Ranking nanobody variants against TRM112 homolog A

The starting design was a nanobody (VHH) with no reliably predicted way of sitting on its target, multifunctional methyltransferase subunit TRM112 homolog A. All structures and binding effects described here came from computation, and none was measured.

Target sequence: MRLITHNMLSCNIKGVTSGFPLRIEAGNVIEKEVDFNPDFIRHMFAKIEWKALVEGARSMGYAELPEESPDAAVLKSDEPFLKKLHHALLELHLEEGALVCPETGRKFPVNKGIPNMLLHEDEV

Starting nanobody: DVQLVESGGGLVQAGGSLRLSCAASGFTFGDRNMYWGRQAPGKGREWVSGIFVALRLTYYASSVKGRFTISRDNAKNTLYLQMNNLKPEDTALYYCATFKNLDAYMYDEADYWGQGTQVTVSS

A model of the two together, with the target as the first chain:
């Protein structure tokens, strides 16, 4: 599971109102090279919840993102920053671990890079 | 069995339009990221346009932006590419592709693709 996907996942347990972002418990994180596409990264920036990305990246061992969201104009001219964003979004894979609901503490396991978001019958 | 079958290619004059279709079967259509790629003679494969469901995003390569529109019809399990103001450099084999899971975004991560449909743009 990559952080681009993590940024879109929420806890959907019945009655949960603050189920985003899911907290990452990292067991095994791997890096895989992905061809750099700056236009794709610029498009993605507008859709990203920045604080959730920074916290998720730190949980996966990557601390090079600024705590504050940069201006969109910076992304046009700062290729080194676009490469950091590309690395965080697409090149860090959570292979083993868990995603944790911040409200309930419910754990969703991640095995072989696939999160199991299946809810129990009493949770719907 | 995932199957993707492209249609709607052909010969068209420069400035003309074509609509490509990709009929899909063997999976839940509305839940998957999908894209159109193309391959021109003597060139590598190129991204054209993609739909990323979780991101609520449509993407276009800079070479086609403003001329091409990706869409889909979940009731018909069909992906479309509307191609307007066609240029000779748009001549290629066009193919659709999809992924096993949500966490796949790049064309080299595609798990399934069709055989393609030929588009030829004469000047």

Numbering runs sequentially along each chain and follows no antibody scheme. Target residues are always labelled as such, and all others belong to the nanobody. Each variant was made from, and compared with, the best design up to that point, called the parent.

The first variant combined A54->L and L57->M in CDR2, where the uncertain starting pose left the original contacts unknown. It ranked better and became the parent. The nanobody now had a defined position, with M57 lying against target H43, M44 and K47, and L54 grazing target T5 and M8. A flexible methionine may suit that helical surface, and leucine adds hydrophobic area, but either mutation could have been responsible.

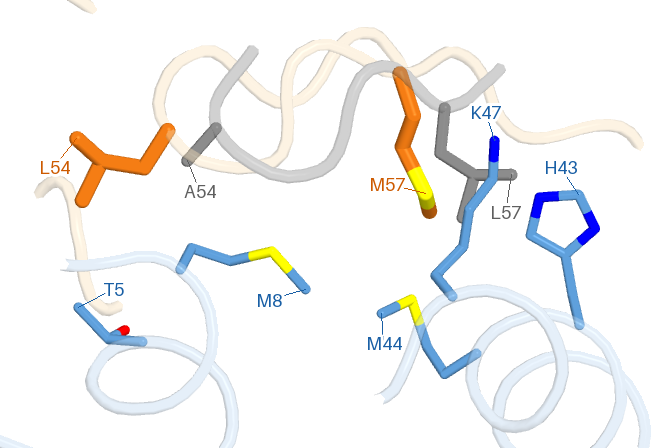
A54->L and L57->M with target T5, M8, H43, M44 and K47, showing old side chains in gray, new ones in orange and target residues in blue. Throughout, dashed lines are the polar contacts of just the one model drawn; some don't hold up in repeat predictions, and the text doesn't count them.

In CDR3, A104->D was paired with E109->D. A104 had only brushed target R2, while E109 formed a salt bridge with it. The ranking was essentially unchanged, so the parent stayed. D104 remained at the fringe of target R2, the shorter D109 made no stable contact, and D108 lost a hydrogen bond to the backbone of target D35. The salt bridge seemed dispensable here, unless the added acid at 104 compensated.

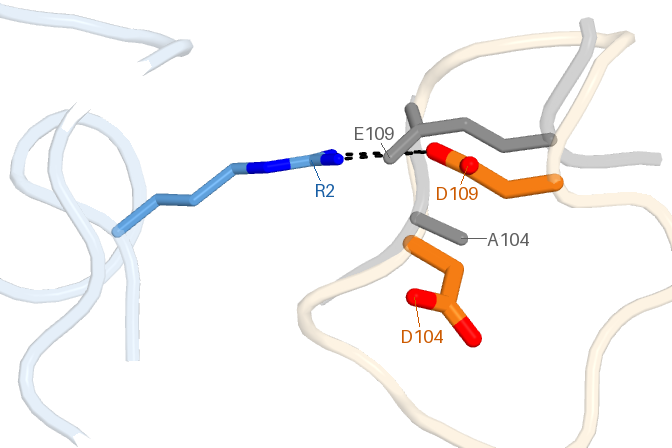
A104->D and E109->D beside target R2.

L55->F replaced a leucine nestled against target I4, M8 and M44. Predicted affinity was lower, and the leucine was kept. The variant could not be placed with confidence. Both side chains are hydrophobic, so the likely problem was fitting a larger, rigid ring into this patch.

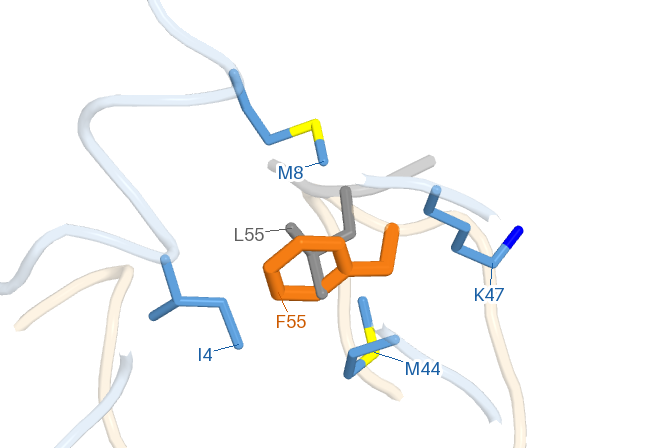
L55->F among target I4, M8, M44 and K47.

E109->Q removed the charge from the glutamate paired with target R2. The variant ranked about level with the parent and was not carried forward. Q109 made no lasting contact, but D108 picked up a salt bridge to target R2, which may have covered the loss. Packing also shifted: L54 and D103 gained it at target L9 and T5, respectively, while F52 left target F40 and M106 left target V34 and N37.

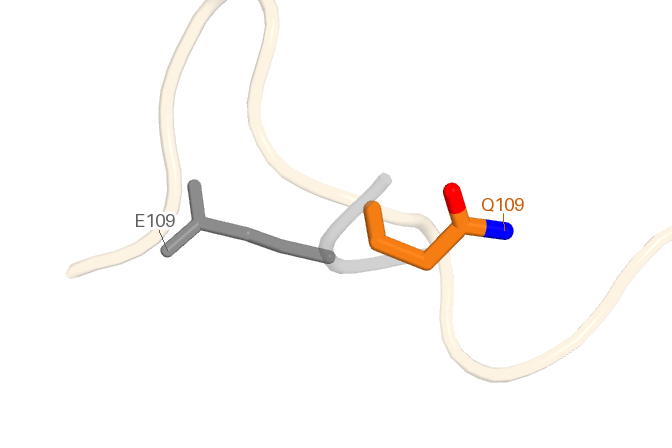
E109->Q, with the parent laid onto the variant's pose.

Y107->R and D108->E changed two neighbors of target D35. Y107 had hydrogen bonded to it, and D108 had rested against it and bonded to its backbone despite their like charges. The pair was computed to be strongly unfavorable and was dropped. No dependable pose emerged. Arginine near an acid looks attractive, but the geometry of the original contacts may have mattered more.

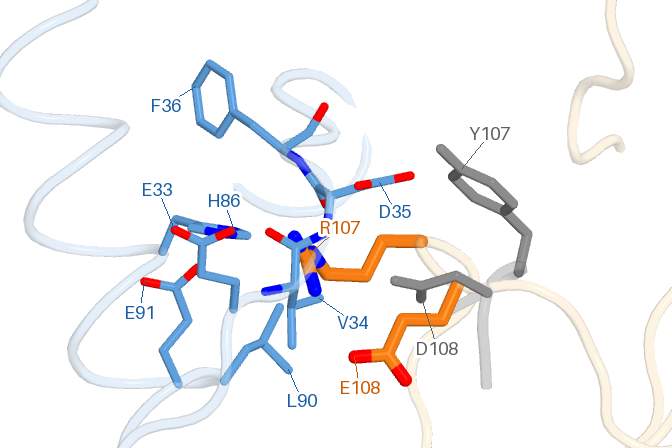
Y107->R and D108->E laid onto the parent's pose, near target V34, D35, F36, H86, L90 and E91.

Y105->R exchanged a tyrosine that packed against target I4 and L90 and hydrogen bonded to target T5. This variant ranked far worse, and its placement became uncertain. Arginine can donate hydrogen bonds too, but it probably made a poor substitute for an aromatic ring on nonpolar side chains, and it would bring positive charge near target R2.

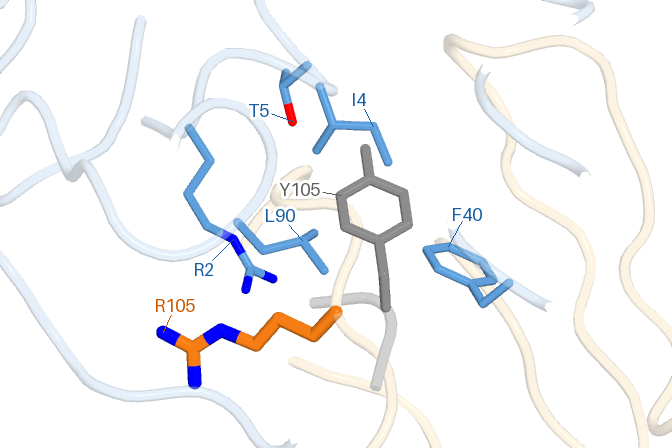
Y105->R with target R2, I4, T5, F40 and L90.

Y105->E changed the same tyrosine, together with M106->T at a methionine spanning target V34, N37, F40 and L90. Predicted affinity was much lower, with no clear binding mode, and both original residues stayed. Two large side chains had become smaller and more polar, plausibly stripping CDR3 of hydrophobic packing, though their separate costs are unknown.

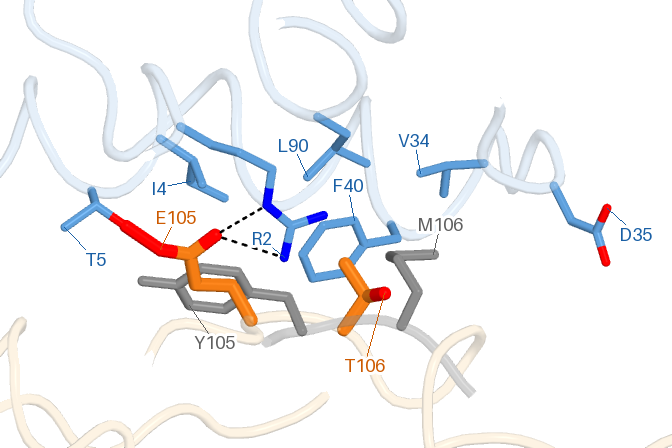
Y105->E and M106->T with target R2, I4, T5, V34, D35, F40 and L90.

M57->F put a ring where methionine lay along target H43, M44 and K47. The effect was computed to be roughly neutral, and M57 was retained. F57 touched the same residues, while M106 slipped off target N37. This site apparently accepted more than one hydrophobic shape.

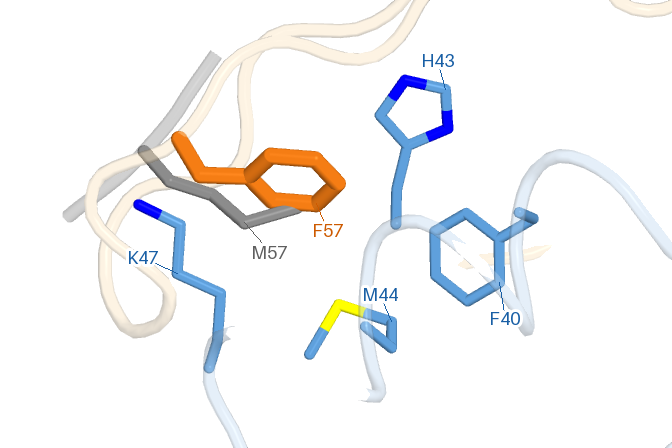
M57->F beside target F40, H43, M44 and K47.

F29->V shrank a CDR1 residue that had no consistent contact with the target. Predicted affinity was higher, and this variant became the parent. V29 did not engage the target either, and packing was lost between Y59 and target H43 and between M106 and target N37. The contacts do not explain the gain, though an indirect effect on loop shape is possible.

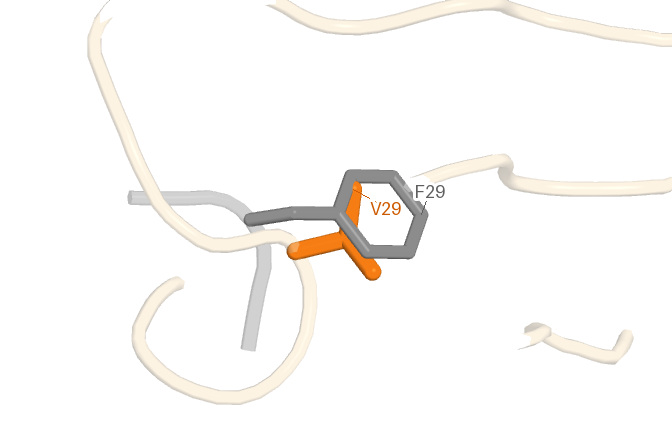
F29->V, with no target residue near enough to draw.

L102->S came with D103->W. L102 had only skimmed target T5, but D103 packed against target M1 and R2, held that arginine through a salt bridge and backbone hydrogen bonds, and hydrogen bonded to target T5. The variant ranked far worse and was set aside. It had no trustworthy pose. Losing the aspartate's network is the likeliest cause, although the serine may have contributed.

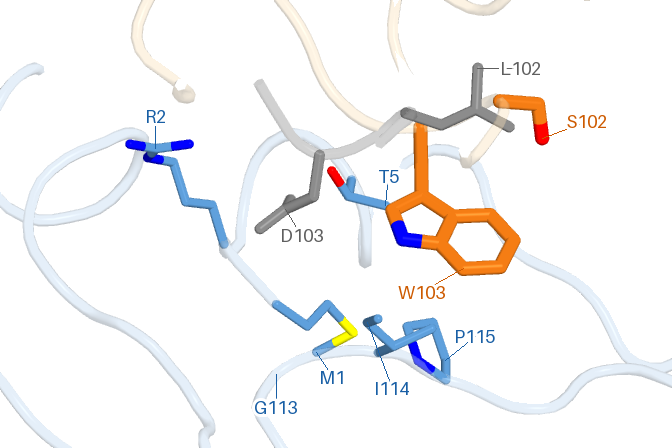
L102->S and D103->W with target M1, R2, T5, G113, I114 and P115.

L54->F enlarged a leucine in glancing contact with target T5 and M8. The mutation was computed to be unfavorable, so L54 stayed. F54 made only marginal contact with target M8, suggesting that the ring added bulk without finding useful packing.

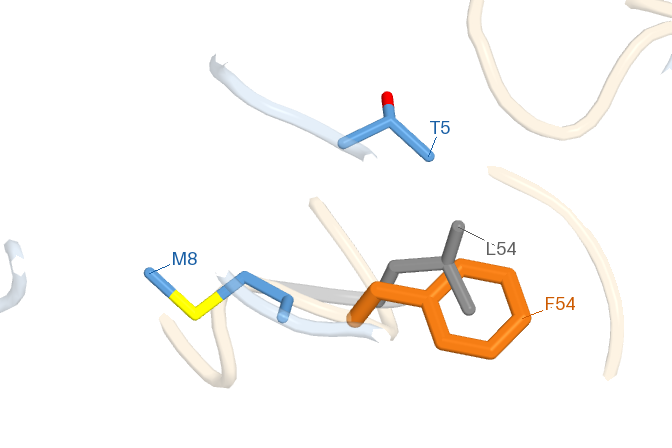
L54->F next to target T5 and M8.

F99->S and L102->I altered two CDR3 residues, the first with no regular target contact and the second just reaching target T5. The variant ranked far better and became the parent. S99 and I102 were no more engaged than their predecessors. Elsewhere, L54 settled onto target M8, while Y59, M106 and Y107 lost contacts with target D39, L90 and D35, respectively. These shifts hardly account for so large a gain. One or both mutations may have favored a CDR3 conformation suited to the target.

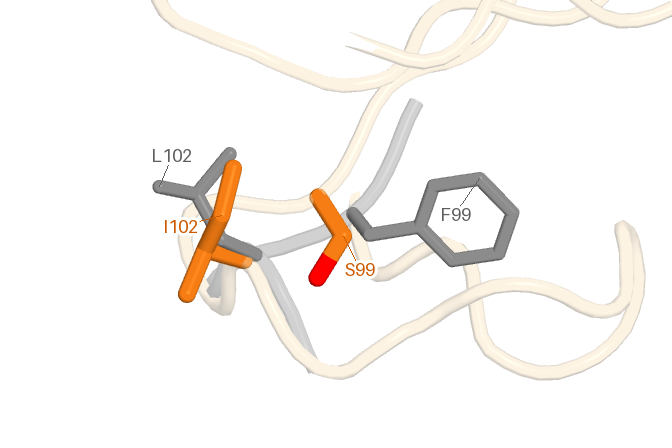
F99->S and L102->I, with no target residue close enough to show.

F52->V and L55->A trimmed CDR2, where F52 had leaned on target F40 and L55 on target I4 and M8. Predicted affinity was far lower, and neither mutation was kept. V52 no longer reached the target, A55 retained only target M8, and Y59 lost its hydrogen bond to target N37. The smaller side chains probably left the hydrophobic center of the interface underfilled.

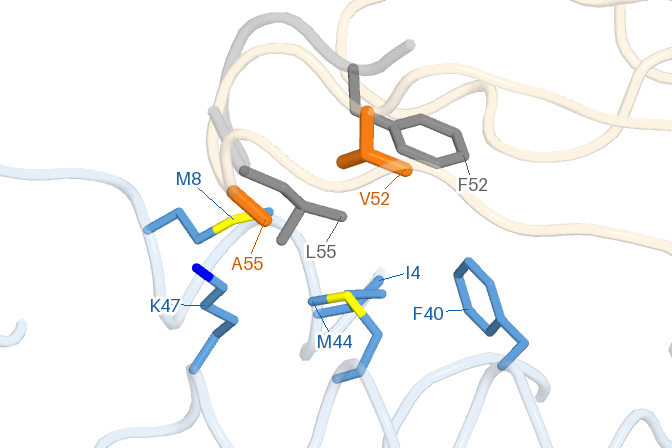
F52->V and L55->A with target I4, M8, F40, M44 and K47.

L55->V and D103->R changed the leucine on target I4 and M8 and the aspartate gripping target M1, R2 and T5. Together they were computed to be highly unfavorable, and no convincing pose remained. Arginine at 103 would face target R2 with a like charge, a plausible source of repulsion, while the shorter valine may also have weakened packing.

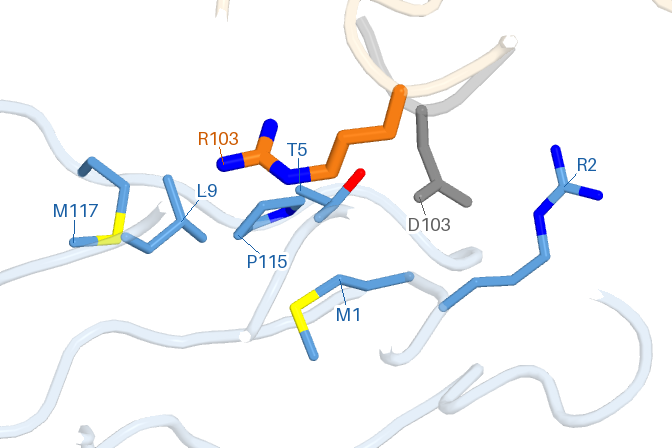
D103->R laid onto the parent's pose, with target M1, R2, T5, L9, P115 and M117.

E109->Q was then made in the current parent, where E109 still formed its salt bridge with target R2. It ranked far worse, and the nanobody's position became unreliable. The same mutation had been neutral before positions 29, 99 and 102 changed. Perhaps the loop could no longer rearrange to let D108 take over. Tolerance in one background did not carry over to another.

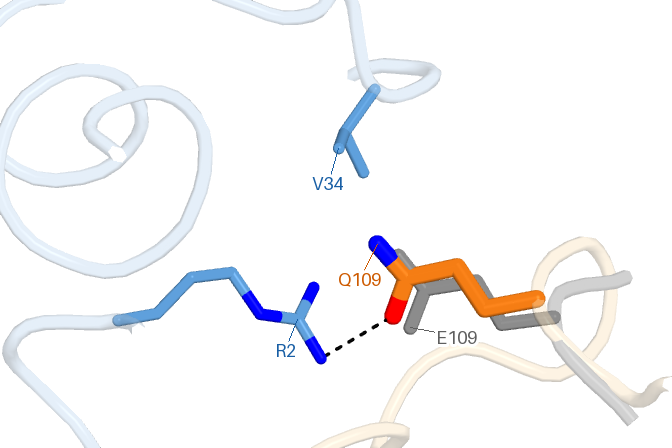
E109->Q near target R2 and V34.

E109->R reversed the charge on that same partner of target R2. Predicted affinity was much lower, without a well-defined pose, and E109 stayed. Attraction presumably became repulsion, consistent with this parent depending on the acid.

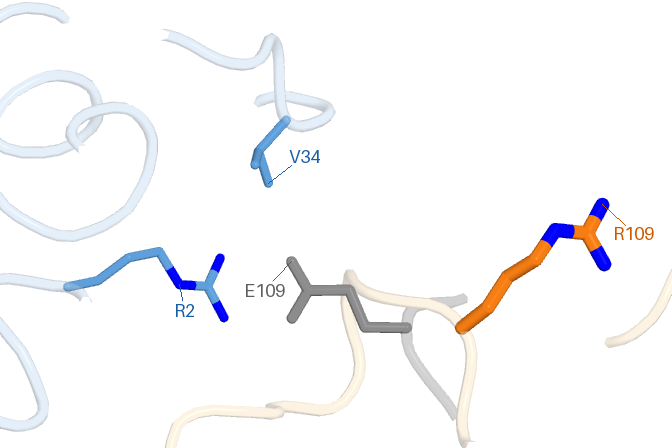
E109->R near target R2 and V34.

M57->Y was combined with Y59->T. M57 had covered target H43, M44 and K47, while Y59 hydrogen bonded to target N37 and rested on target F40. The variant ranked far worse and was discarded. It adopted a different pose, with Y57 against target L9 and M117 and bonded to the backbone of target S10, and T59 just grazing target M8. Since a ring had been tolerated at 57 earlier, losing Y59 is a reasonable suspect, but the new hydroxyl or the changed background could also have mattered.

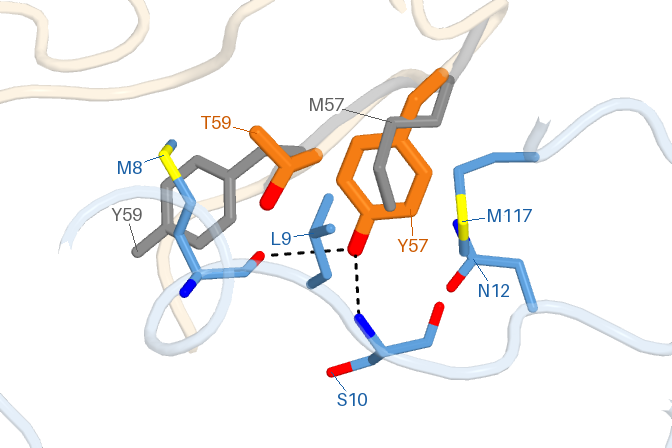
M57->Y and Y59->T, with the parent laid onto the variant's pose, near target M8, L9, S10, N12 and M117.

T58->P was paired with N101->S. The backbone of T58 had hydrogen bonded to target H43, and N101 had no persistent contact. The ranking hardly moved, so the parent was kept. P58 lost the hydrogen bond, and F52, L55 and M57 came away from target F40, I4 and H43, respectively. New contacts may have balanced this, as Y59 and S62 engaged target D39 and Y105 reached target F40.

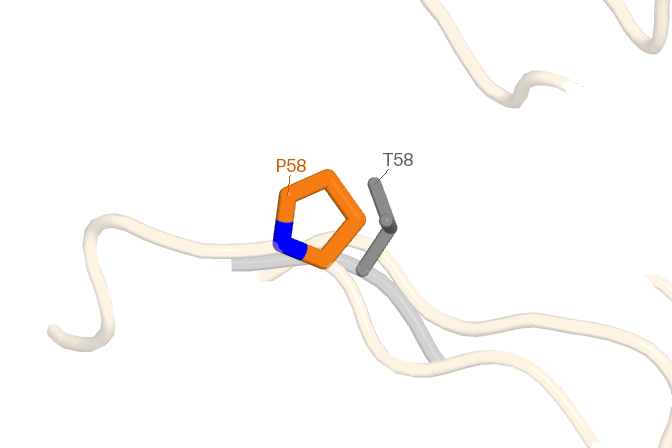
T58->P, with no target residue near enough to draw.

The best design overall carried F29->V, A54->L, L57->M, F99->S and L102->I. It ranked far better than the start and had a confidently predicted interface.

Final nanobody: DVQLVESGGGLVQAGGSLRLSCAASGFTVGDRNMYWGRQAPGKGREWVSGIFVLLRMTYYASSVKGRFTISRDNAKNTLYLQMNNLKPEDTALYYCATSKNIDAYMYDEADYWGQGTQVTVSS

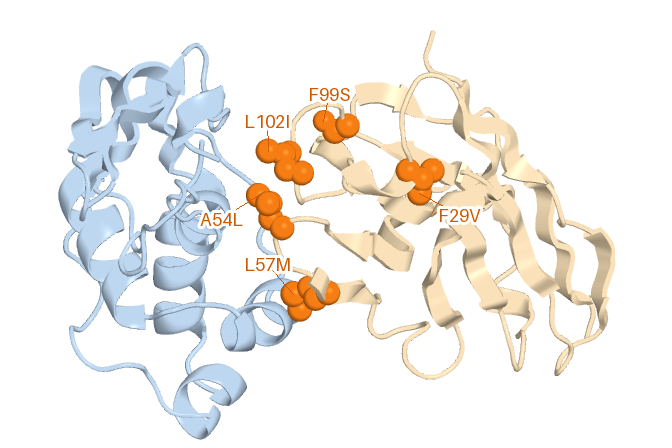
The final complex, with the target in pale blue, the nanobody in pale orange and side chains that differ from the start as orange spheres.

Taken together, the predictions favor a binder that covers the target's helices with well-fitted hydrophobic side chains. That meant leucines at 54 and 55 over the patch formed by target I4 and M8, and methionine at 57 along target H43, M44 and K47, where phenylalanine was also tolerated. W47, F52, Y59 and M106 surrounded target F40, and Y105 offered both a ring for target I4 and a hydrogen bond to target T5. At the target's N-terminus they favor acids, with D103 and E109 both pairing with target R2. They also favor keeping V29 and the S99 and I102 pair, despite little direct contact.

The predictions argue against phenylalanine at 54 or 55, shrinking 52 and 55 together, charged residues at 105, and positive charge facing target R2. They also suggest caution with the Y107 and D108 pair near target D35, and rechecking any apparently dispensable contact once other positions have changed.